# A helical minibinder against a peptidase C39 domain protein

The starting design is an 82-residue minibinder that lays two helices, and the loop between them, against a largely helical patch of its target, a peptidase C39 domain-containing protein from the Microgenomates group. Every structure and binding effect described here is computed rather than measured.

Target sequence: MKEIAQMSALGCGVACTASILGMSYQEAEILFLDGRRKAKEIGFYCREIVEVLARAGLDYDYKLIEEIPGNLEFVSGDIVFLKKSEKYPNGHYLLREGWNRWMDPWYNFPNEDRKAGSIRDLPEEPIYIIYPVDTYRRNLRQKKN

Starting binder sequence: GPSLEEIEDLLEEIAEALEHEKNPKKINLILTVGIDTTMQIAGLPFNEEYVKKAFNAFMKGGAKKLRKYFKKLAKKLFKMTQ

Structure prediction before any mutation:
Amino acid sequence: MKEIAQMSALGCGVACTASILGMSYQEAEILFLDGRRKAKEIGFYCREIVEVLARAGLDYDYKLIEEIPGNLEFVSGDIVFLKKSEKYPNGHYLLREGWNRWMDPWYNFPNEDRKAGSIRDLPEEPIYIIYPVDTYRRNLRQKKN
Amino acid sequence: GPSLEEIEDLLEEIAEALEHEKNPKKINLILTVGIDTTMQIAGLPFNEEYVKKAFNAFMKGGAKKLRKYFKKLAKKLFKMTQ
């Protein structure tokens, strides 16, 4: 997966989607209803990301992490939504690249010449996970152990 | 309703996004969603024929031919809102 910087202050979900789909940020932004304005002013619900991925042929779903039983293990292609904080007053989306690695679409926050980067530890508590349905079944089998 | 310039700007966003895209599936998806969105903003029902014509133009001559078609389409959509 290619690391994609967000181009707007609330475009982290668009950048994660672009990375999964192998698209540019601008291509992925087209796929969101009113995507350009929402990336600047509002942000995106998990359901909007799931619906865009579904239209692109990828079967994703989302859940509150606290409602998932057992230990949650993250896999490549998972997206998390971080709880709101002073740094992220509207929350923040990051993409799981692989073992112990996350793509942060605004790695150099708060620099507005935005760059993506890889981090090991999430900067805030994740509260939602957006995941490929097949990957969720693998995580469930692990938890049952 | 949207002005002709607003419709042209919406269609140009699609052309800019596709400038270097080569994958037919991605091209078709982006054209479908982008044109549908433009038509929704104009208050017009979706018409798959516009997507087919845009796709054919792009596959024949890339973003340059797509922009030529989008110029014609913008005028057509604007007239339909009058």

On binder helix 1, E13 forms a salt bridge with target R36, and A17 rests against target Q26, E27 and I30. In the loop, E21 lies beside target E27. On helix 2, K26 hydrogen-bonds to the backbone of target G22, while L29, I30 and V33 together cover target M23, E27, I30, L31 and A56. Both chains have an isoleucine at position 30.

Each candidate makes one or more swaps in the baseline, the best binder so far, and is compared with it.

## The two helices and their connecting loop

Applied to this binder, I30N is predicted to be highly detrimental to binding. The binder's isoleucine sits against target M23, E27 and I30, whereas asparagine keeps no lasting contact and the binder docks differently. A polar amide is probably a poor match for this mostly nonpolar surface.

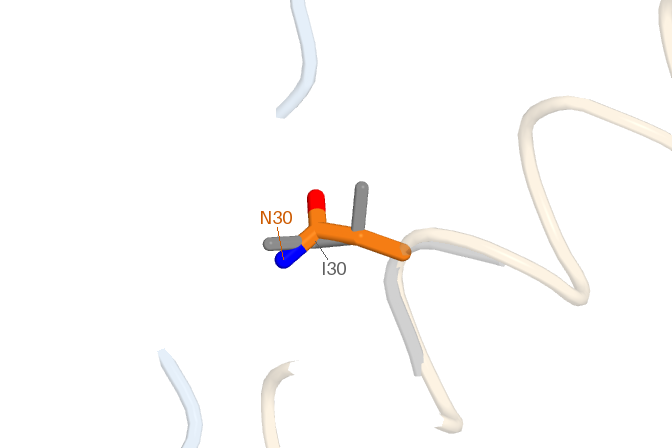
The I30N swap, with the old binder laid onto the new pose, shows the old side chain in gray and the new in orange; target residues, blue in other close-ups, are too distant to be drawn. Dashes in these pictures mark polar contacts in a single prediction; the text counts only contacts that most of the models share.

In this model, E13K appears to leave the binder much worse at binding the target. Glutamate pairs with target R36, but with lysine the binder has no reliable placement. The likely cause is that an attraction between opposite charges becomes a repulsion.

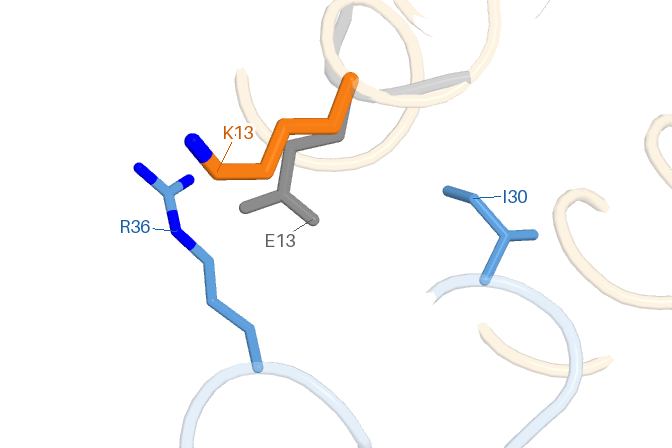
The E13K variant is laid onto the earlier pose, beside target I30 and R36.

E21S is worth a look, because it improves predicted binding. Binder E21 holds a negative charge close to another on target E27. Serine is uncharged and hydrogen-bonds to that same residue, so it plausibly both relieves a repulsion and adds an attraction. This candidate becomes the baseline.

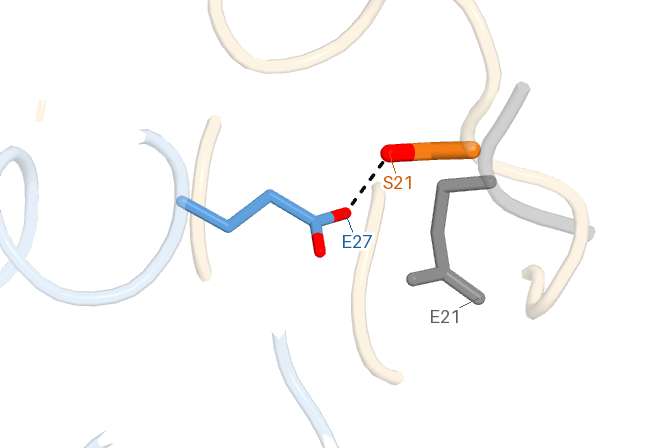
The E21S swap is shown with target E27.

## The face of helix 2

By the model's reckoning, the L29Q variant is a far weaker binder than the baseline. Leucine nestles against target L31 and A56, and with glutamine no dependable complex emerges. The two side chains are similar in size, which suggests that the loss of hydrophobic character is what matters.

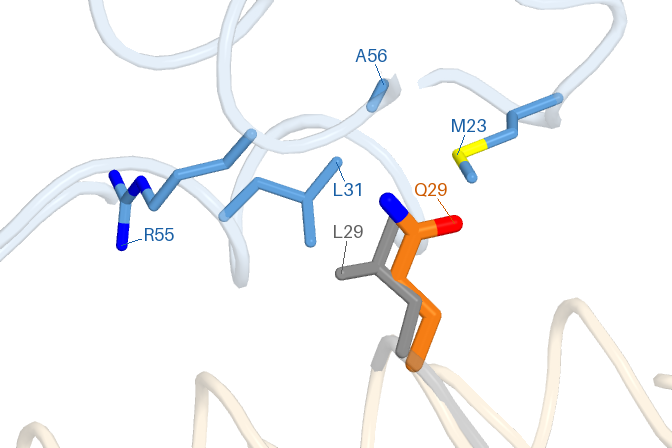
The L29Q swap is shown among target M23, L31, R55 and A56.

The variant combining L29K and I30N shows greatly reduced binding in the prediction. The original pair spans target M23, E27, I30, L31 and A56, and the new pair leaves the binder's position uncertain. Burying a charge and an amide here is probably costly, although I30N was already damaging alone, so lysine's share is unknown.

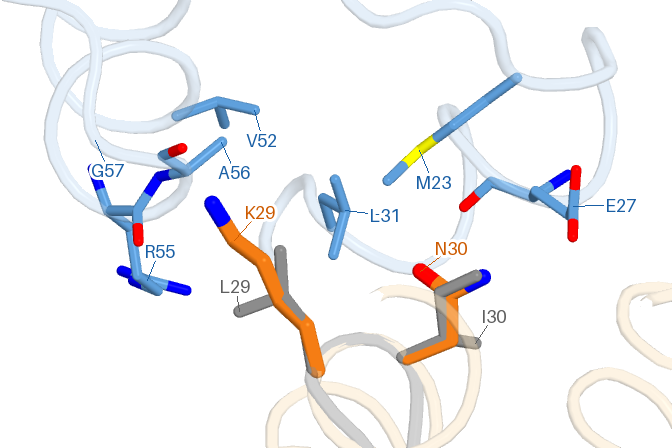
The L29K and I30N variant is laid onto the earlier pose, near target residues including M23, E27, L31 and A56.

Applied together, K26Y and I30L are predicted to be detrimental to binding. In the baseline, K26 hydrogen-bonds to the backbone of target L21 and G22. Tyrosine gives up those bonds and lies against target L21, M23 and A56. Leucine at binder position 30 trades target M23 for L31, and binder A17 loses contact with target I30. The reshaped side chains may seat the helices less well, but neither swap can be blamed individually.

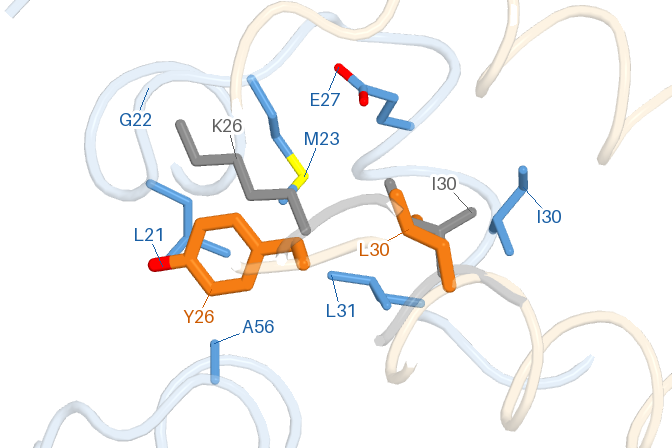
The K26Y and I30L swaps are shown with target L21, G22, M23, E27, I30, L31 and A56.

In this model, I30V with Q40K appears to leave the binder better at binding the target. Valine keeps contact with target E27 and I30 but no longer reaches M23, and binder L18 now meets target E27. Binder Q40 only grazes target L33, and K40 has no consistent partner. A smaller hydrophobic residue may let helix 1 settle closer, though the added charge could also contribute. Both swaps enter the baseline.

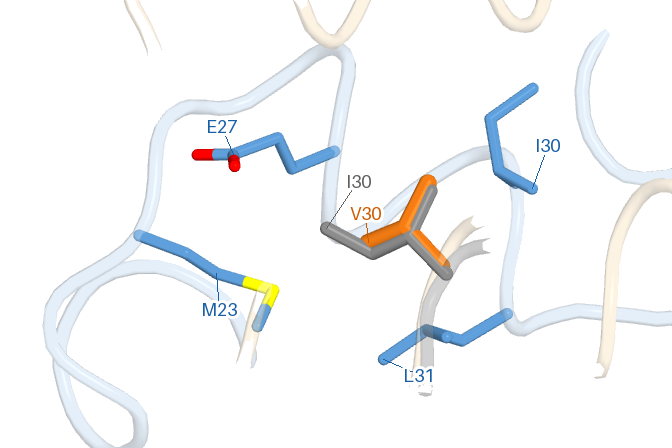
The I30V swap is shown with target M23, E27, I30 and L31.

## Helix 1 and the loop, facing target E27 and R36

The pairing of E13Q and S21T is worth a look, because it impairs predicted binding. In this baseline, binder E13 touches target R36 without a salt bridge, and glutamine does likewise. Threonine retains the hydrogen bond to target E27 and also presses against it. Elsewhere, binder L18 loses target E27, while binder T37 gains target L33. Threonine's extra methyl group may nudge the binder aside, but this candidate cannot separate that from the lost charge.

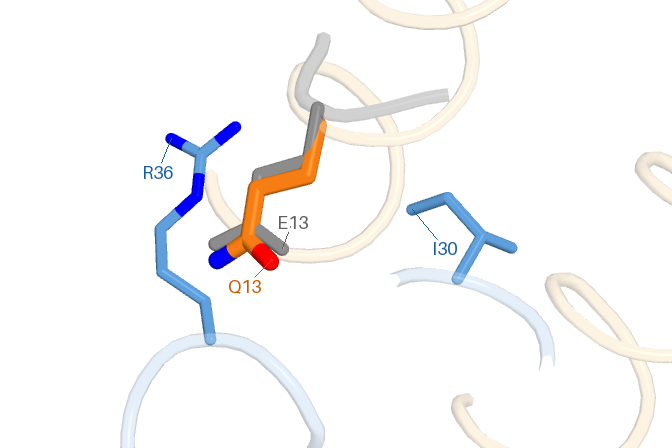
The E13Q swap is shown with target I30 and R36.

By the model's reckoning, E13K on the current baseline gives a much weaker binder. This time the complex can be interpreted: lysine lies against target R36, as glutamate does, but brings two positive charges together. That supports repulsion as the explanation in both backgrounds.

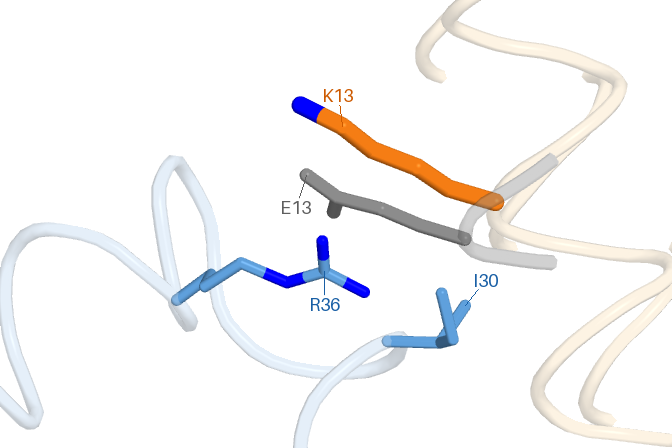
The E13K swap is shown with target I30 and R36.

The A17N variant shows sharply reduced binding in the model. Alanine fits against target Q26, E27 and I30. Asparagine hydrogen-bonds to the backbone of target Q26 and to target E29 and R36, yet binder L18 loses target E27, and binder E13 ends up against target I30 and near the like charge of target E29. The larger residue seems to force a rearrangement that costs more than its hydrogen bonds repay.

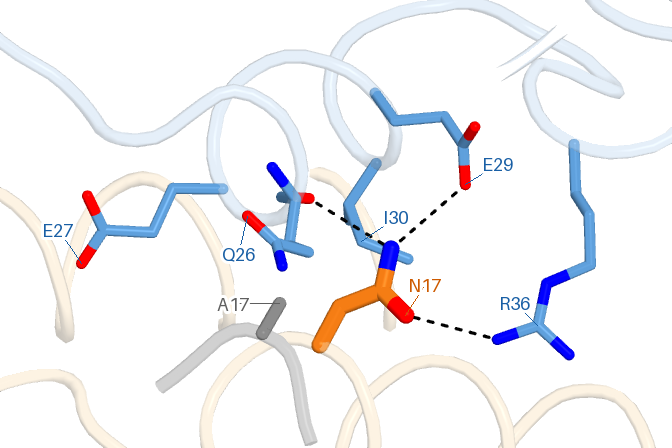
The A17N swap is shown among target Q26, E27, E29, I30 and R36.

## Along helix 2, from target M23 to R55

Applied to this binder, K26I is predicted to be beneficial for binding. Lysine touches target G22 and M23 and hydrogen-bonds to the backbone of target L21 and G22. Isoleucine forgoes these bonds and rests on target M23 and E27. Compact nonpolar packing may be worth more here than hydrogen bonds for which water competes. The earlier tyrosine is bulkier and came with I30L, so it is not a clean comparison. K26I joins the baseline.

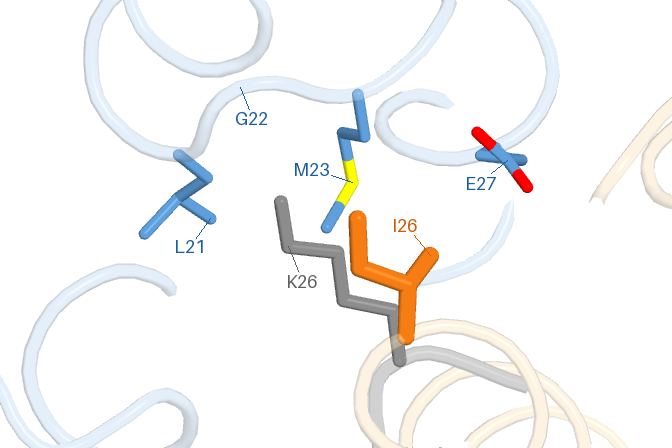
The K26I swap is shown with target L21, G22, M23 and E27.

In this model, E13Q with V33T appears to leave the binder no better or worse at binding. Glutamine stays against target R36. Threonine, close to valine in shape, keeps target L31 but loses R55, and the salt bridge from binder D36 to target R55 also disappears. Unless the swaps offset each other, both are tolerated, which points tentatively to S21T as the liability in the earlier E13Q pair. The baseline is unchanged.

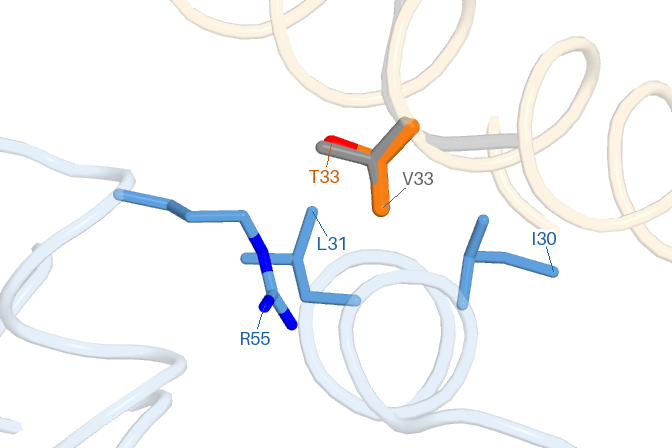
The V33T swap is shown with target I30, L31 and R55.

V30N with T32A deserves attention, because it severely impairs predicted binding. Binder V30 sits on target E27 and I30, while T32 only brushes target R55. With both replaced, the model cannot place the binder with confidence. Asparagine is the likelier cause, given its earlier effect alone at this position, but T32A is not tested separately.

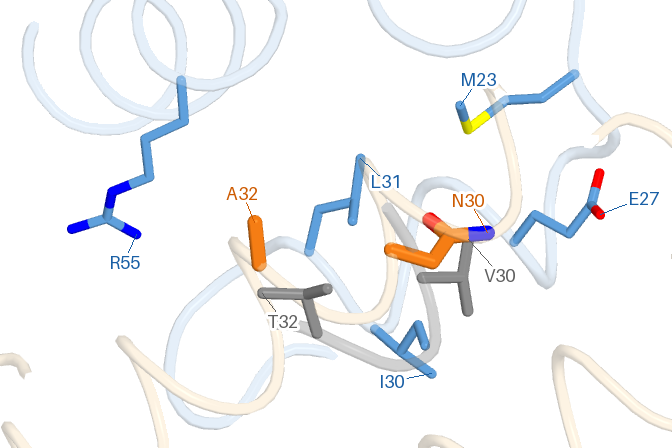
The V30N and T32A swaps are shown with target M23, E27, I30, L31 and R55.

## The middle of helix 1 and the flanking arginines

By the model's reckoning, the L18H variant binds far more weakly than the baseline. Leucine leans on target E27, which histidine scarcely reaches. Binder A17 picks up contact with that glutamate, and binder D36 loses its salt bridge to target R55. These modest changes do not fully explain so large an effect; leucine may also help hold the binder's own helices together.

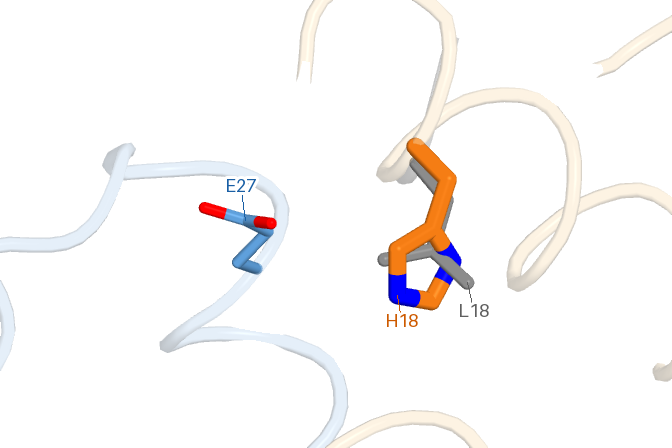
The L18H swap is shown with target E27.

The variant carrying E16N and D36Q shows essentially unchanged binding in the prediction. Binder E16 loses its salt bridge to target R36, and asparagine finds no regular partner, but binder E13 forms a bridge in its place. At binder position 36, a hydrogen bond to target R55 replaces the salt bridge. These substitute interactions probably cover the losses. Neither swap is carried forward.

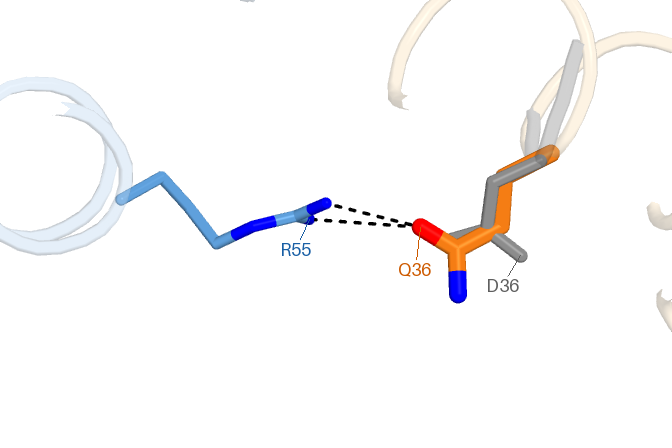
The D36Q swap is shown with target R55.

Applied to this binder, A17Y is predicted to be strongly detrimental to binding. Alanine lies close against target Q26 and I30, and with tyrosine the binder finds no convincing fit. Since asparagine also fares badly here despite its different chemistry, lack of room is the simplest inference.

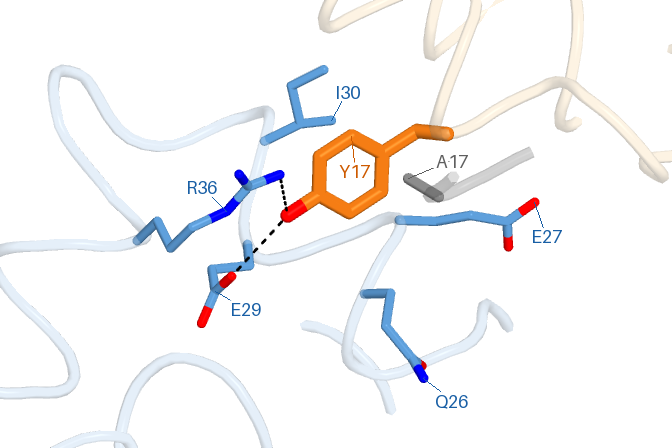
The A17Y swap is shown among target Q26, E27, E29, I30 and R36.

## The interface as a whole

The best design of the series carries E21S, K26I, I30V and Q40K. It ranks far above the starting design in predicted binding, and its interface is modelled with confidence.

Final binder sequence: GPSLEEIEDLLEEIAEALEHSKNPKIINLVLTVGIDTTMKIAGLPFNEEYVKKAFNAFMKGGAKKLRKYFKKLAKKLFKMTQ

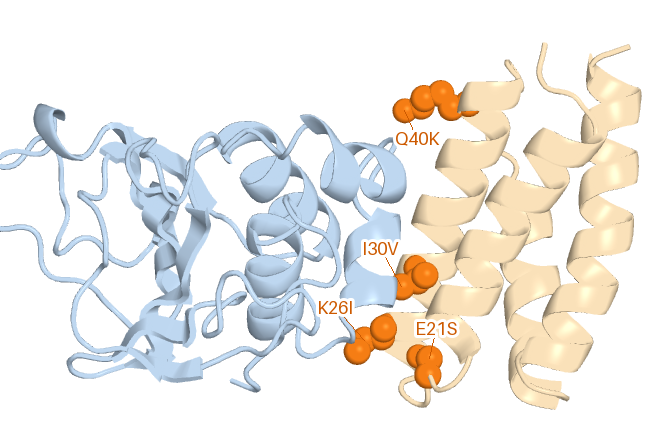
The final complex has the target in pale blue and the binder in pale orange, with side chains that differ from the start as orange spheres.

The predictions favor a hydrophobic strip on binder helix 2, where I26, L29, V30 and V33 cover target M23, E27, I30, L31 and A56. Positions 29 and 30 appear to need aliphatic side chains, since every candidate with a polar or charged residue at either fares much worse. Position 26 does better with isoleucine than lysine, and position 33 seems able to accept threonine.

On helix 1 and the loop, they favor a small alanine at 17 over larger residues, leucine over histidine at 18, and a small, neutral hydrogen-bond donor such as serine at 21, facing target E27.

Around the edges, binder E13, E16 and D36 meet target R36 and R55, and neutral amides are tolerated there in some combinations. The predictions are less forgiving of like charges, so a design should avoid a positive residue at 13, beside target R36, and a negative one at 21, beside target E27.